# Design review: a nanobody against a cytochrome c oxidase subunit

Target, a cytochrome c oxidase subunit from Pancrustacea: MSPSVDSKEEIQFRTAPFDPRFPNTNQTRYCYTSFLDYHRCQKARGTDYEPCQYFKRVYTSMCPNAWVEKWNTQIEEGTFAGKI

Starting nanobody, numbered sequentially along the chain: QVQLVESGGGLVQPGGSLRLSCAASGFEDEGLLIEYMGWFRQAPGQGLEAVAAINAINGKTYYADSVKGRFTISRDNSKNTLYLQMNSLRAEDTAVYYCAAEAFDMLDPDDVEYYWGQGTLVTVSS

In silico complex, binder last:
Amino acid sequence: MSPSVDSKEEIQFRTAPFDPRFPNTNQTRYCYTSFLDYHRCQKARGTDYEPCQYFKRVYTSMCPNAWVEKWNTQIEEGTFAGKI
Amino acid sequence: QVQLVESGGGLVQPGGSLRLSCAASGFEDEGLLIEYMGWFRQAPGQGLEAVAAINAINGKTYYADSVKGRFTISRDNSKNTLYLQMNSLRAEDTAVYYCAAEAFDMLDPDDVEYYWGQGTLVTVSS
């Protein structure tokens, strides 16, 4: 049962969770975009292009190992959701 | 479909305890990656209040001042399940509690969306 409020327009859910008392870090996004950038770099420049390794160092430090393992498996199987 | 389903609400006496659960499903199937999960509450005649949040990747937690030391947020990463342990409950904790998730599309990481459960009622009354 939905909560009863005088007007639903007074509760703007698209902006409501943005509360400065909660940490608003983009650590998951930083992890994920670094993983994407590594693979995009390798596709664009080749596997021997050393500067791509910067992105690998970032996502290795930021992402849980289990997430990276899952994503690598998905890439191998052709089911990965991201654009590479 | 993306779903957040709360459970564990009920009637409890002041000083009592309750544990809320929120089962998250469908995020991976829709290509969504969760950044934060949290609990919000709304008491009659009041606006929506943020209660607690936890970061999905590093597990850092945040609490409203009104619940610090009494409530504990936690998450089972393998099951995408969020918990709120509520101890030393007070009448002012009476509210509908909502589970929420901040997530982004893996195809467009800059597109952040918020997802909400239907809520679970917690009544603290002698």

All structures and binding outcomes here were predicted by modelling, not measured.

## 1. Y36->E

The first substitution fell in CDR1 of the starting design, which could not be placed reliably on the target, so Y36 had no assignable partners. The predicted consequence of Y36->E was improved binding, and this variant became the incumbent. E36 lay against target F22 and N24 and hydrogen-bonded to the backbone of N24 and T25. A carboxylate suits exposed backbone amides, which may have helped to settle the nanobody on this loop.

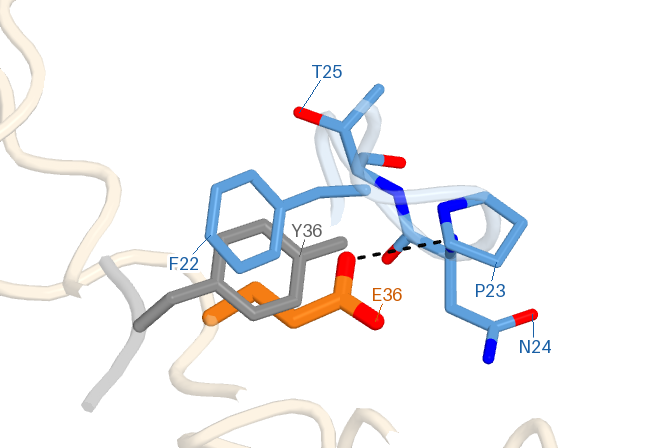
Y36->E beside target F22, P23, N24 and T25, with the old side chain gray, the new one orange and target residues blue. In every panel, a dashed line is a polar contact in that particular model; a bond that most other predictions lack is treated as absent in the text.

## 2. E36->T and I57->F

Binder E36 had held the target's F22–T25 loop, while I57 in CDR2 had rested against target Q27, T28, C31, P64 and W67. In the model, the pair seemed unfavorable to binding, and it was dropped. The pose moved: T36 reached only target P23, and F57 exchanged target C31 for M62. Threonine may have been too short to replace glutamate's hydrogen bonds, though the bulkier phenylalanine could also have been responsible.

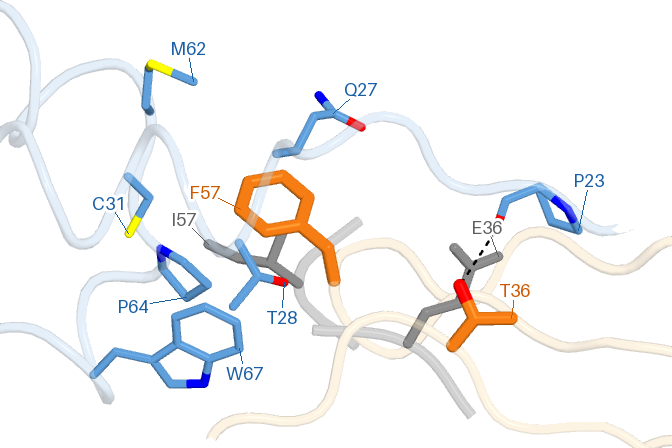
I57->F and E36->T with target P23, Q27, T28, C31, M62, P64 and W67.

## 3. Y114->D

Next came Y114->D in CDR3, where the tyrosine had leaned on target F22. It did not appreciably change predicted binding, and the incumbent stayed. D114 only grazed target I11, Q12 and F13. As the nanobody shifted, its I34 backbone gained a hydrogen bond to target T28 and its E102 lost one to target T25. The aromatic contact appeared dispensable.

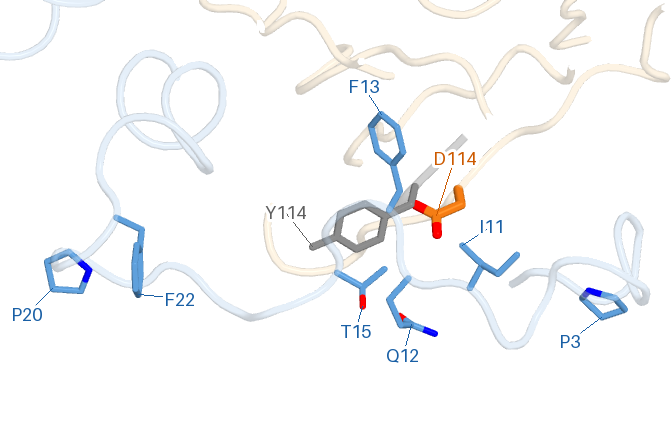
Y114->D with target residues including I11, Q12, F13 and F22.

## 4. N55->D

N55 in CDR2 had contacted target N24 and Q27, hydrogen-bonding to the N24 backbone. There was reason to expect neither stronger nor weaker binding from N55->D, and it was not kept. D55 bonded to target T25 in an altered pose. Binder A50 and Y62 gained contact with target F22 as binder E36 lost it, so gains and losses may have cancelled.

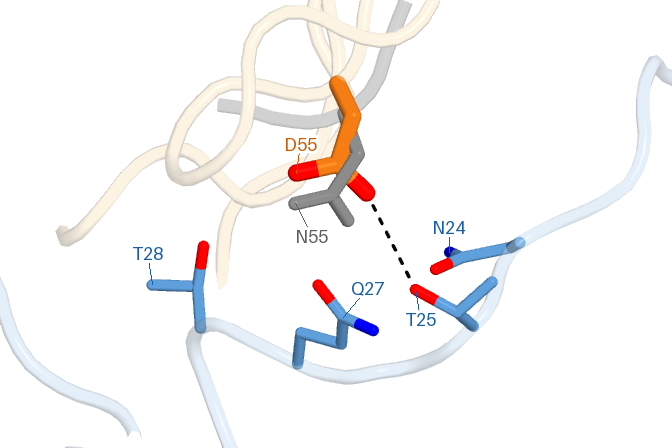
N55->D with target N24, T25, Q27 and T28.

## 5. E102->H

E102 in CDR3 had touched target F22 and hydrogen-bonded to T25. With E102->H, the nanobody was predicted to be a poorer binder than the incumbent, which stood. Histidine still met both residues but made no hydrogen bond. The pose changed, and binder E35 lost its bonds to the backbone of target N26 and Q27. A new salt bridge from E35 to target R29 apparently did not compensate.

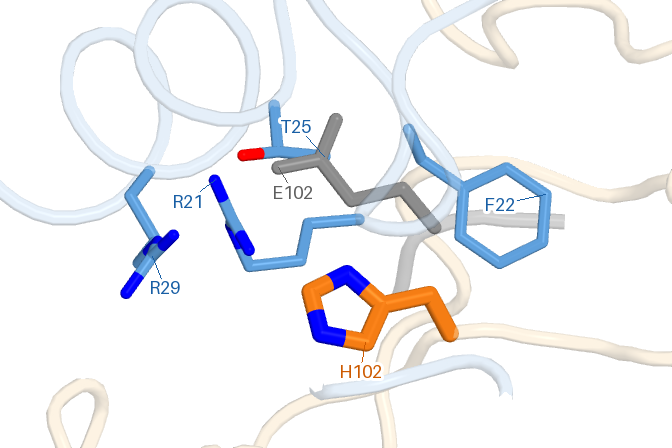
E102->H with target R21, F22, T25 and R29.

## 6. L33->P and F104->Y

L33 in CDR1 had nestled against target T28, Y32, W67 and W71, and F104 in CDR3 against target T28, R29 and Y32. Built into the incumbent, the substitutions greatly loosened predicted binding and were discarded. No reliable pose remained. Proline could have distorted CDR1, or the added hydroxyl could have fitted poorly against the target helix; the variant did not separate these possibilities.

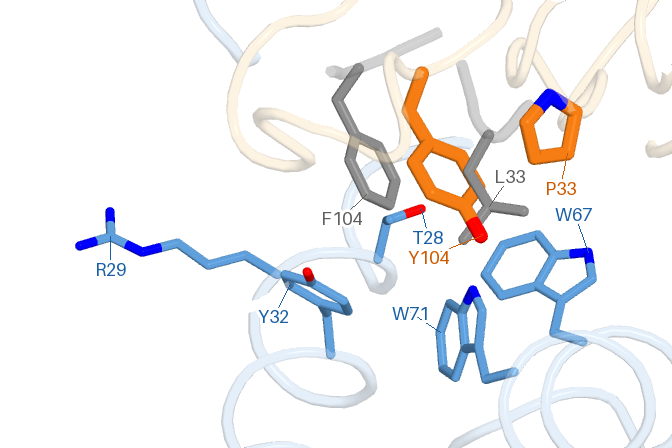
F104->Y and L33->P with target T28, R29, Y32, W67 and W71.

## 7. L107->V

L107 in CDR3 had only skimmed A81, G82 and K83 at the target's C-terminus. The computed effect of L107->V was improved binding, making this the new incumbent. Valine settled against target K83, although binder L33 lost contact with target T28 and W67. The shorter, branched side chain may have fitted more comfortably beside the tail.

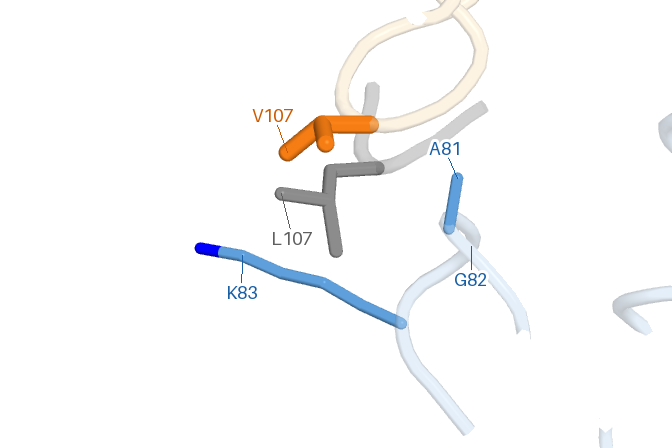
L107->V with target A81, G82 and K83.

## 8. E35->Q, F104->V and D111->N

E35 in CDR1 had hydrogen-bonded to the target backbone from N26 through R29. In CDR3, F104 had covered target T28, R29 and Y32, while D111 had no lasting partner. Together the substitutions seemed highly unfavorable to modelled binding, and none was retained. The nanobody could no longer be placed with confidence. Glutamine lacks the negative charge that suits the start of a helix, and valine covers less surface than phenylalanine, but no single substitution could be blamed.

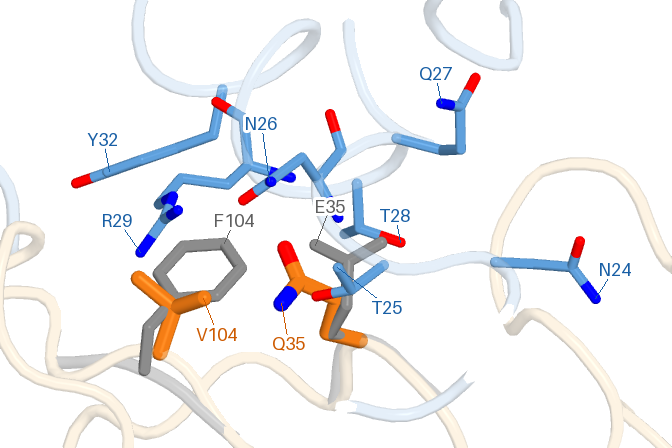
E35->Q and F104->V, laid onto the earlier design's pose, with target N24 through R29 and Y32.

## 9. G31->N, I34->P and Y114->D

In CDR1, G31 had lacked a regular partner and I34 had brushed target T28; Y114 in CDR3 had rested on target F22. These substitutions helped predicted binding, and all were carried forward. In a shifted pose, N31 met target A81, the P34 backbone hydrogen-bonded to target T28, and D114 lay lightly against target F13. Binder M106 also reached target W71. Since Y114->D alone had been neutral in an earlier incumbent, the CDR1 changes probably contributed, perhaps through proline stiffening the loop.

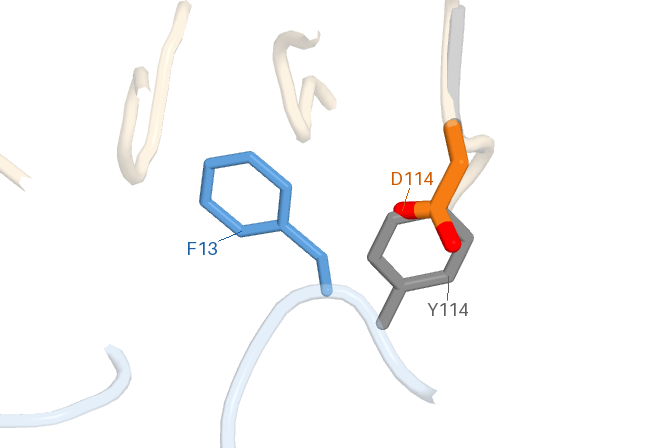
Y114->D near target F13, with the old binder laid onto the new pose.

## 10. K60->N and E113->F

K60 in CDR2 had lain along target N24, whereas E113 in CDR3 had no persistent contact. The model gave reason to expect weaker binding, so the incumbent remained. N60 scarcely reached target N24, and F113 found no partner. The nanobody moved, separating its Y62 from target F22 and its W116 from target P3. Losing lysine's reach was a plausible cause, though it was not tested alone.

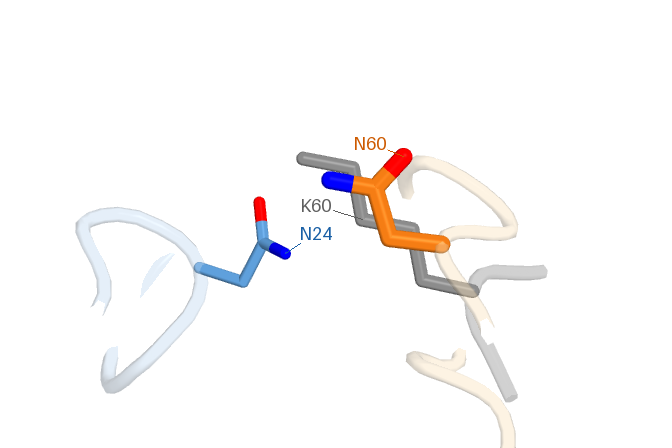
K60->N with target N24.

## 11. E30->A

E30 in CDR1 had made no sustained contact with the target. With E30->A, predicted binding was on par with the incumbent, and the substitution was not adopted. Alanine was equally unengaged, and only a few contacts elsewhere changed, suggesting that this side chain mattered little to the interface.

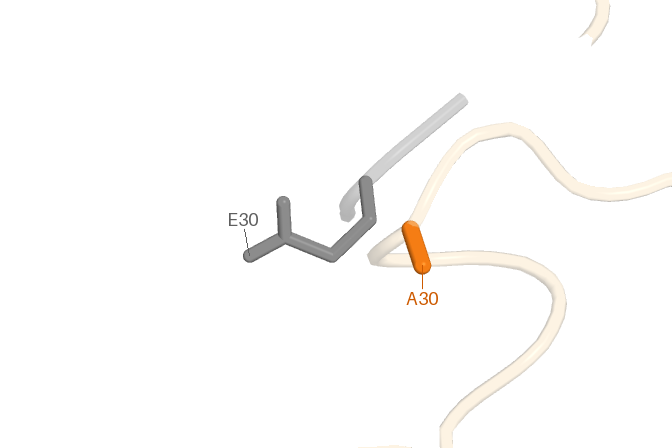
E30->A, with no target residue near enough to be drawn.

## 12. A53->L, P109->N and D110->Q

A53 in CDR2 had sat against target F22. In CDR3, P109 had rested on target Y32 and T33, and D110 had just reached target R29. Introduced together, the substitutions sharply loosened computed binding and were rejected. L53 still met target F22, but N109 only skirted target Y32, T33 and L36, and Q110 had no stable partner. Losing proline's rigidity and nonpolar ring may have unsettled CDR3, although crowding by leucine was also possible.

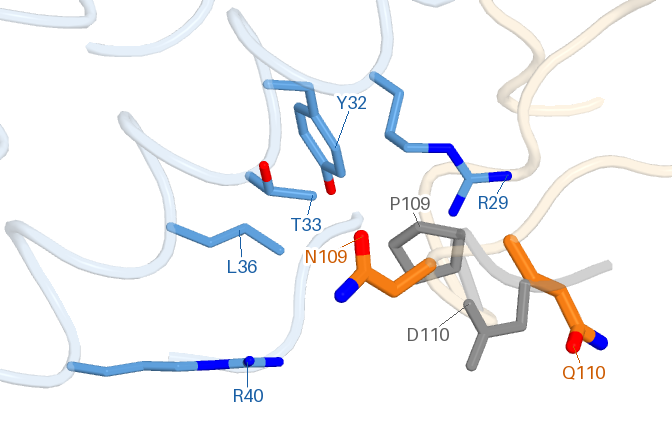
P109->N and D110->Q with target R29, Y32, T33, L36 and R40.

## 13. M37->L

M37 in CDR1 had made only glancing contact with target F13. Predicted binding held after M37->L, and the incumbent was unchanged. Leucine was similarly peripheral, now near target F18. Binder L33 regained target W67 while binder P109 lost target T33. Either hydrophobic side chain seemed adequate at position 37.

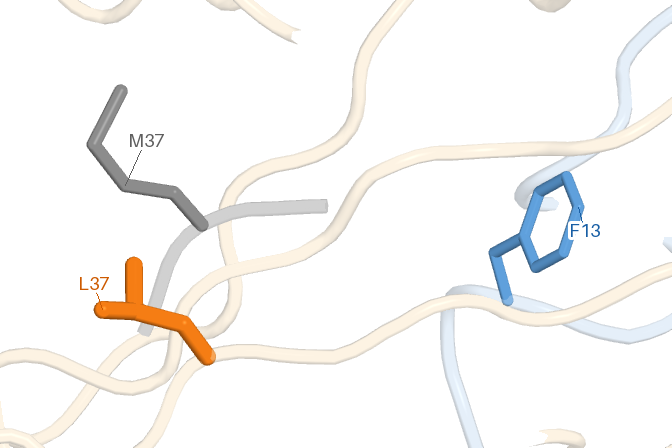
M37->L with target F13.

## 14. N55->L and E113->F

By this stage N55 in CDR2 had only faint contact with target N24 and Q27, and E113 in CDR3 still had no steady partner. Placed in the incumbent, the pair seemed favorable to predicted binding, and both were kept. L55 merely grazed target T25 and Q27, and F113 stayed unengaged, so their own contacts did not explain the gain. The effect may have come through the changed pose, in which binder E35 gained a hydrogen bond to target T28 and binder V107 met target K83, although binder P34 lost its backbone bond.

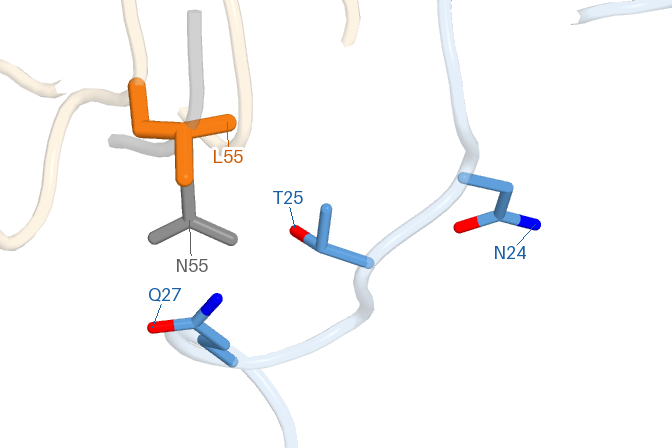
N55->L with target N24, T25 and Q27.

## 15. N31->F, E102->K and V107->Y

Binder N31 had touched target A81, E102 had formed a salt bridge with target R14, and V107 had contacted target A81 and K83. The combination badly hurt predicted binding and was set aside. F31 and Y107 both retained target A81, but K102 put a positive charge beside target R14. The pose moved, and binder E35 lost its bonds to the backbone of target Q27 and T28. Charge repulsion was the most evident explanation, though the larger aromatics may have contributed.

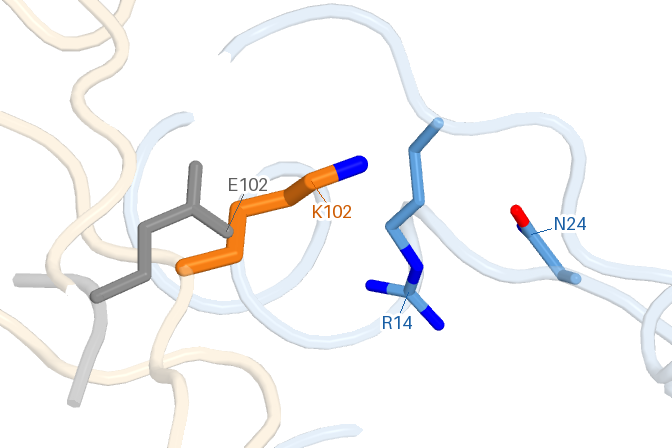
E102->K with target R14 and N24.

## 16. Y62->M

Y62 in CDR2 had lain across target F22 and P23. Y62->M was expected to make binding neither stronger nor weaker, and the tyrosine stayed. Methionine kept only target F22, while a change of pose brought binder A50 to target D19 and let binder E102 hydrogen-bond to target N24. Nonpolar contact with F22 apparently did not require a ring.

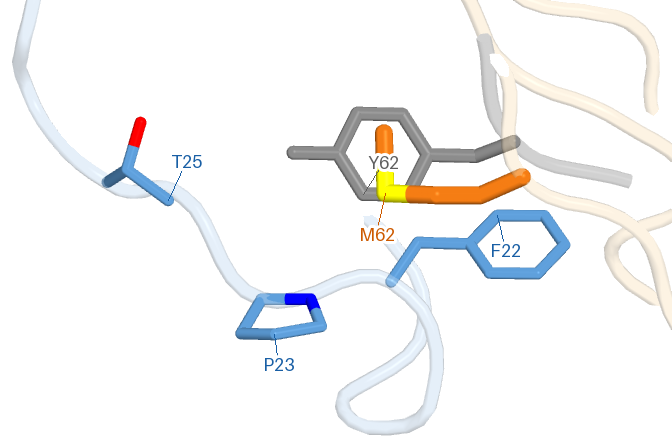
Y62->M with target F22, P23 and T25.

## 17. M106->H

M106 in CDR3 had fitted against target Y32 and W71, with its backbone hydrogen-bonded to Y32. M106->H gave what was predicted to be a far poorer binder than the incumbent, and it was not kept. The model found no dependable binding arrangement. As the only substitution, it tied the loss to this position: a rigid, polar imidazole probably could not follow the aromatic surface as flexible methionine had.

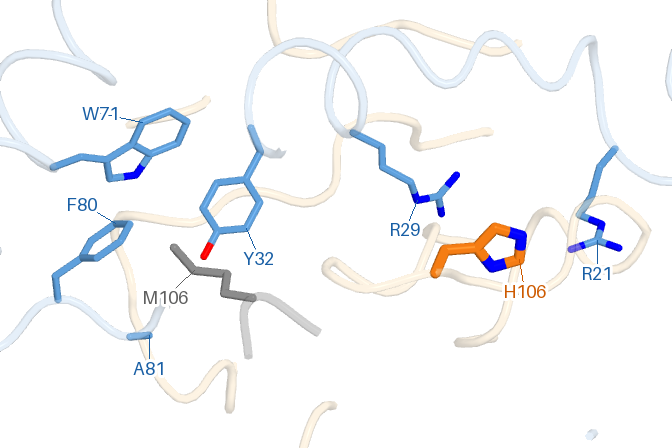
M106->H, laid onto the earlier design's pose, with target residues including Y32, W71, F80 and A81.

## 18. A56->F and F104->H

A56 in CDR2 had been at the fringe of target T28 and W67, and F104 in CDR3 had spanned target T28, R29 and Y32. Engineered into the incumbent, the pair loosened modelled binding and was dropped. F56 engaged target W67, but H104 kept only target R29, and in the altered pose binder P109 lost its backbone hydrogen bond to that arginine. Reduced coverage of the helix may have outweighed the new aromatic contact, though neither substitution was isolated.

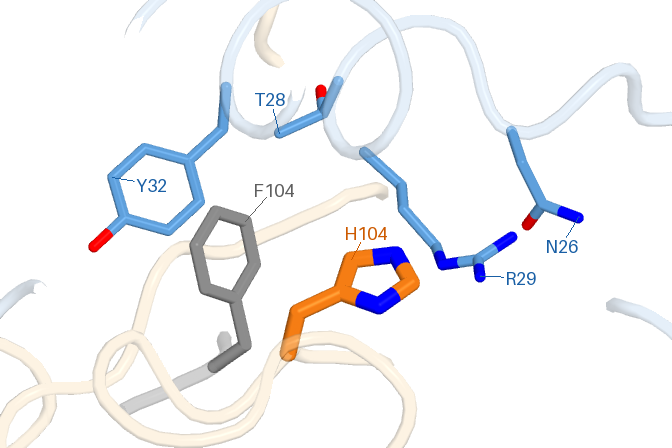
F104->H with target N26, T28, R29 and Y32.

## The final design and what the target favored

The best design was variant 14, which carried G31->N, I34->P, Y36->E, N55->L, L107->V, E113->F and Y114->D. It had a confidently modelled interface and was predicted to bind far better than the start.

Final sequence: QVQLVESGGGLVQPGGSLRLSCAASGFEDENLLPEEMGWFRQAPGQGLEAVAAILAINGKTYYADSVKGRFTISRDNSKNTLYLQMNSLRAEDTAVYYCAAEAFDMVDPDDVFDYWGQGTLVTVSS

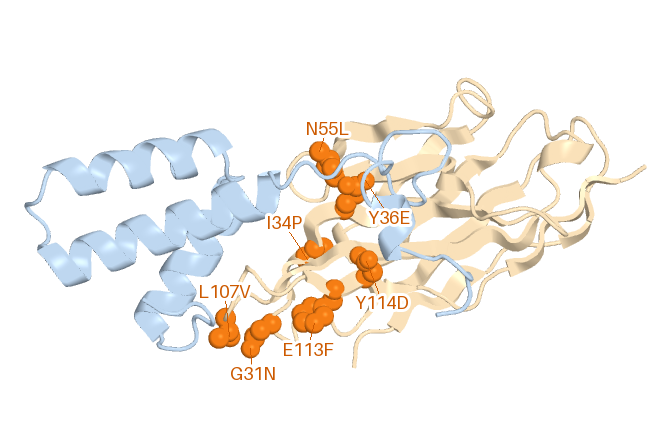
The final complex, with the target pale blue, the binder pale orange and side chains that differ from the start as orange spheres.

The predictions favored acidic side chains facing the target's backbone amides and basic residues. Binder E35 capped the start of the target helix at Q27, T28 and R29. Binder E36 and E102 formed salt bridges with target R14, binder D114 with target R21, and binder E28 with target K70. Single substitutions supported glutamate at positions 36 and 102, although both were tested before the R14 bridges appeared.

They also favored nonpolar coverage of the target's aromatics. Binder L33, F104, M106 and P109 surrounded target Y32, with L33 and M106 extending to target W71; the evidence was most direct for methionine at 106. Binder I57 lay against target P64 and W67, binder A50, A53 and Y62 against target F22, and the compact V107 against the target's tail.

The changes to avoid, on these predictions, were histidine at binder position 102 or 106 and probably a positive charge near target R14. Every variant that replaced binder L33, E35, I57, F104 or P109 also fared worse, though always alongside other substitutions. Binder positions 30, 37, 55, 62 and 114 tolerated the replacements tried and appeared to leave the most room for change.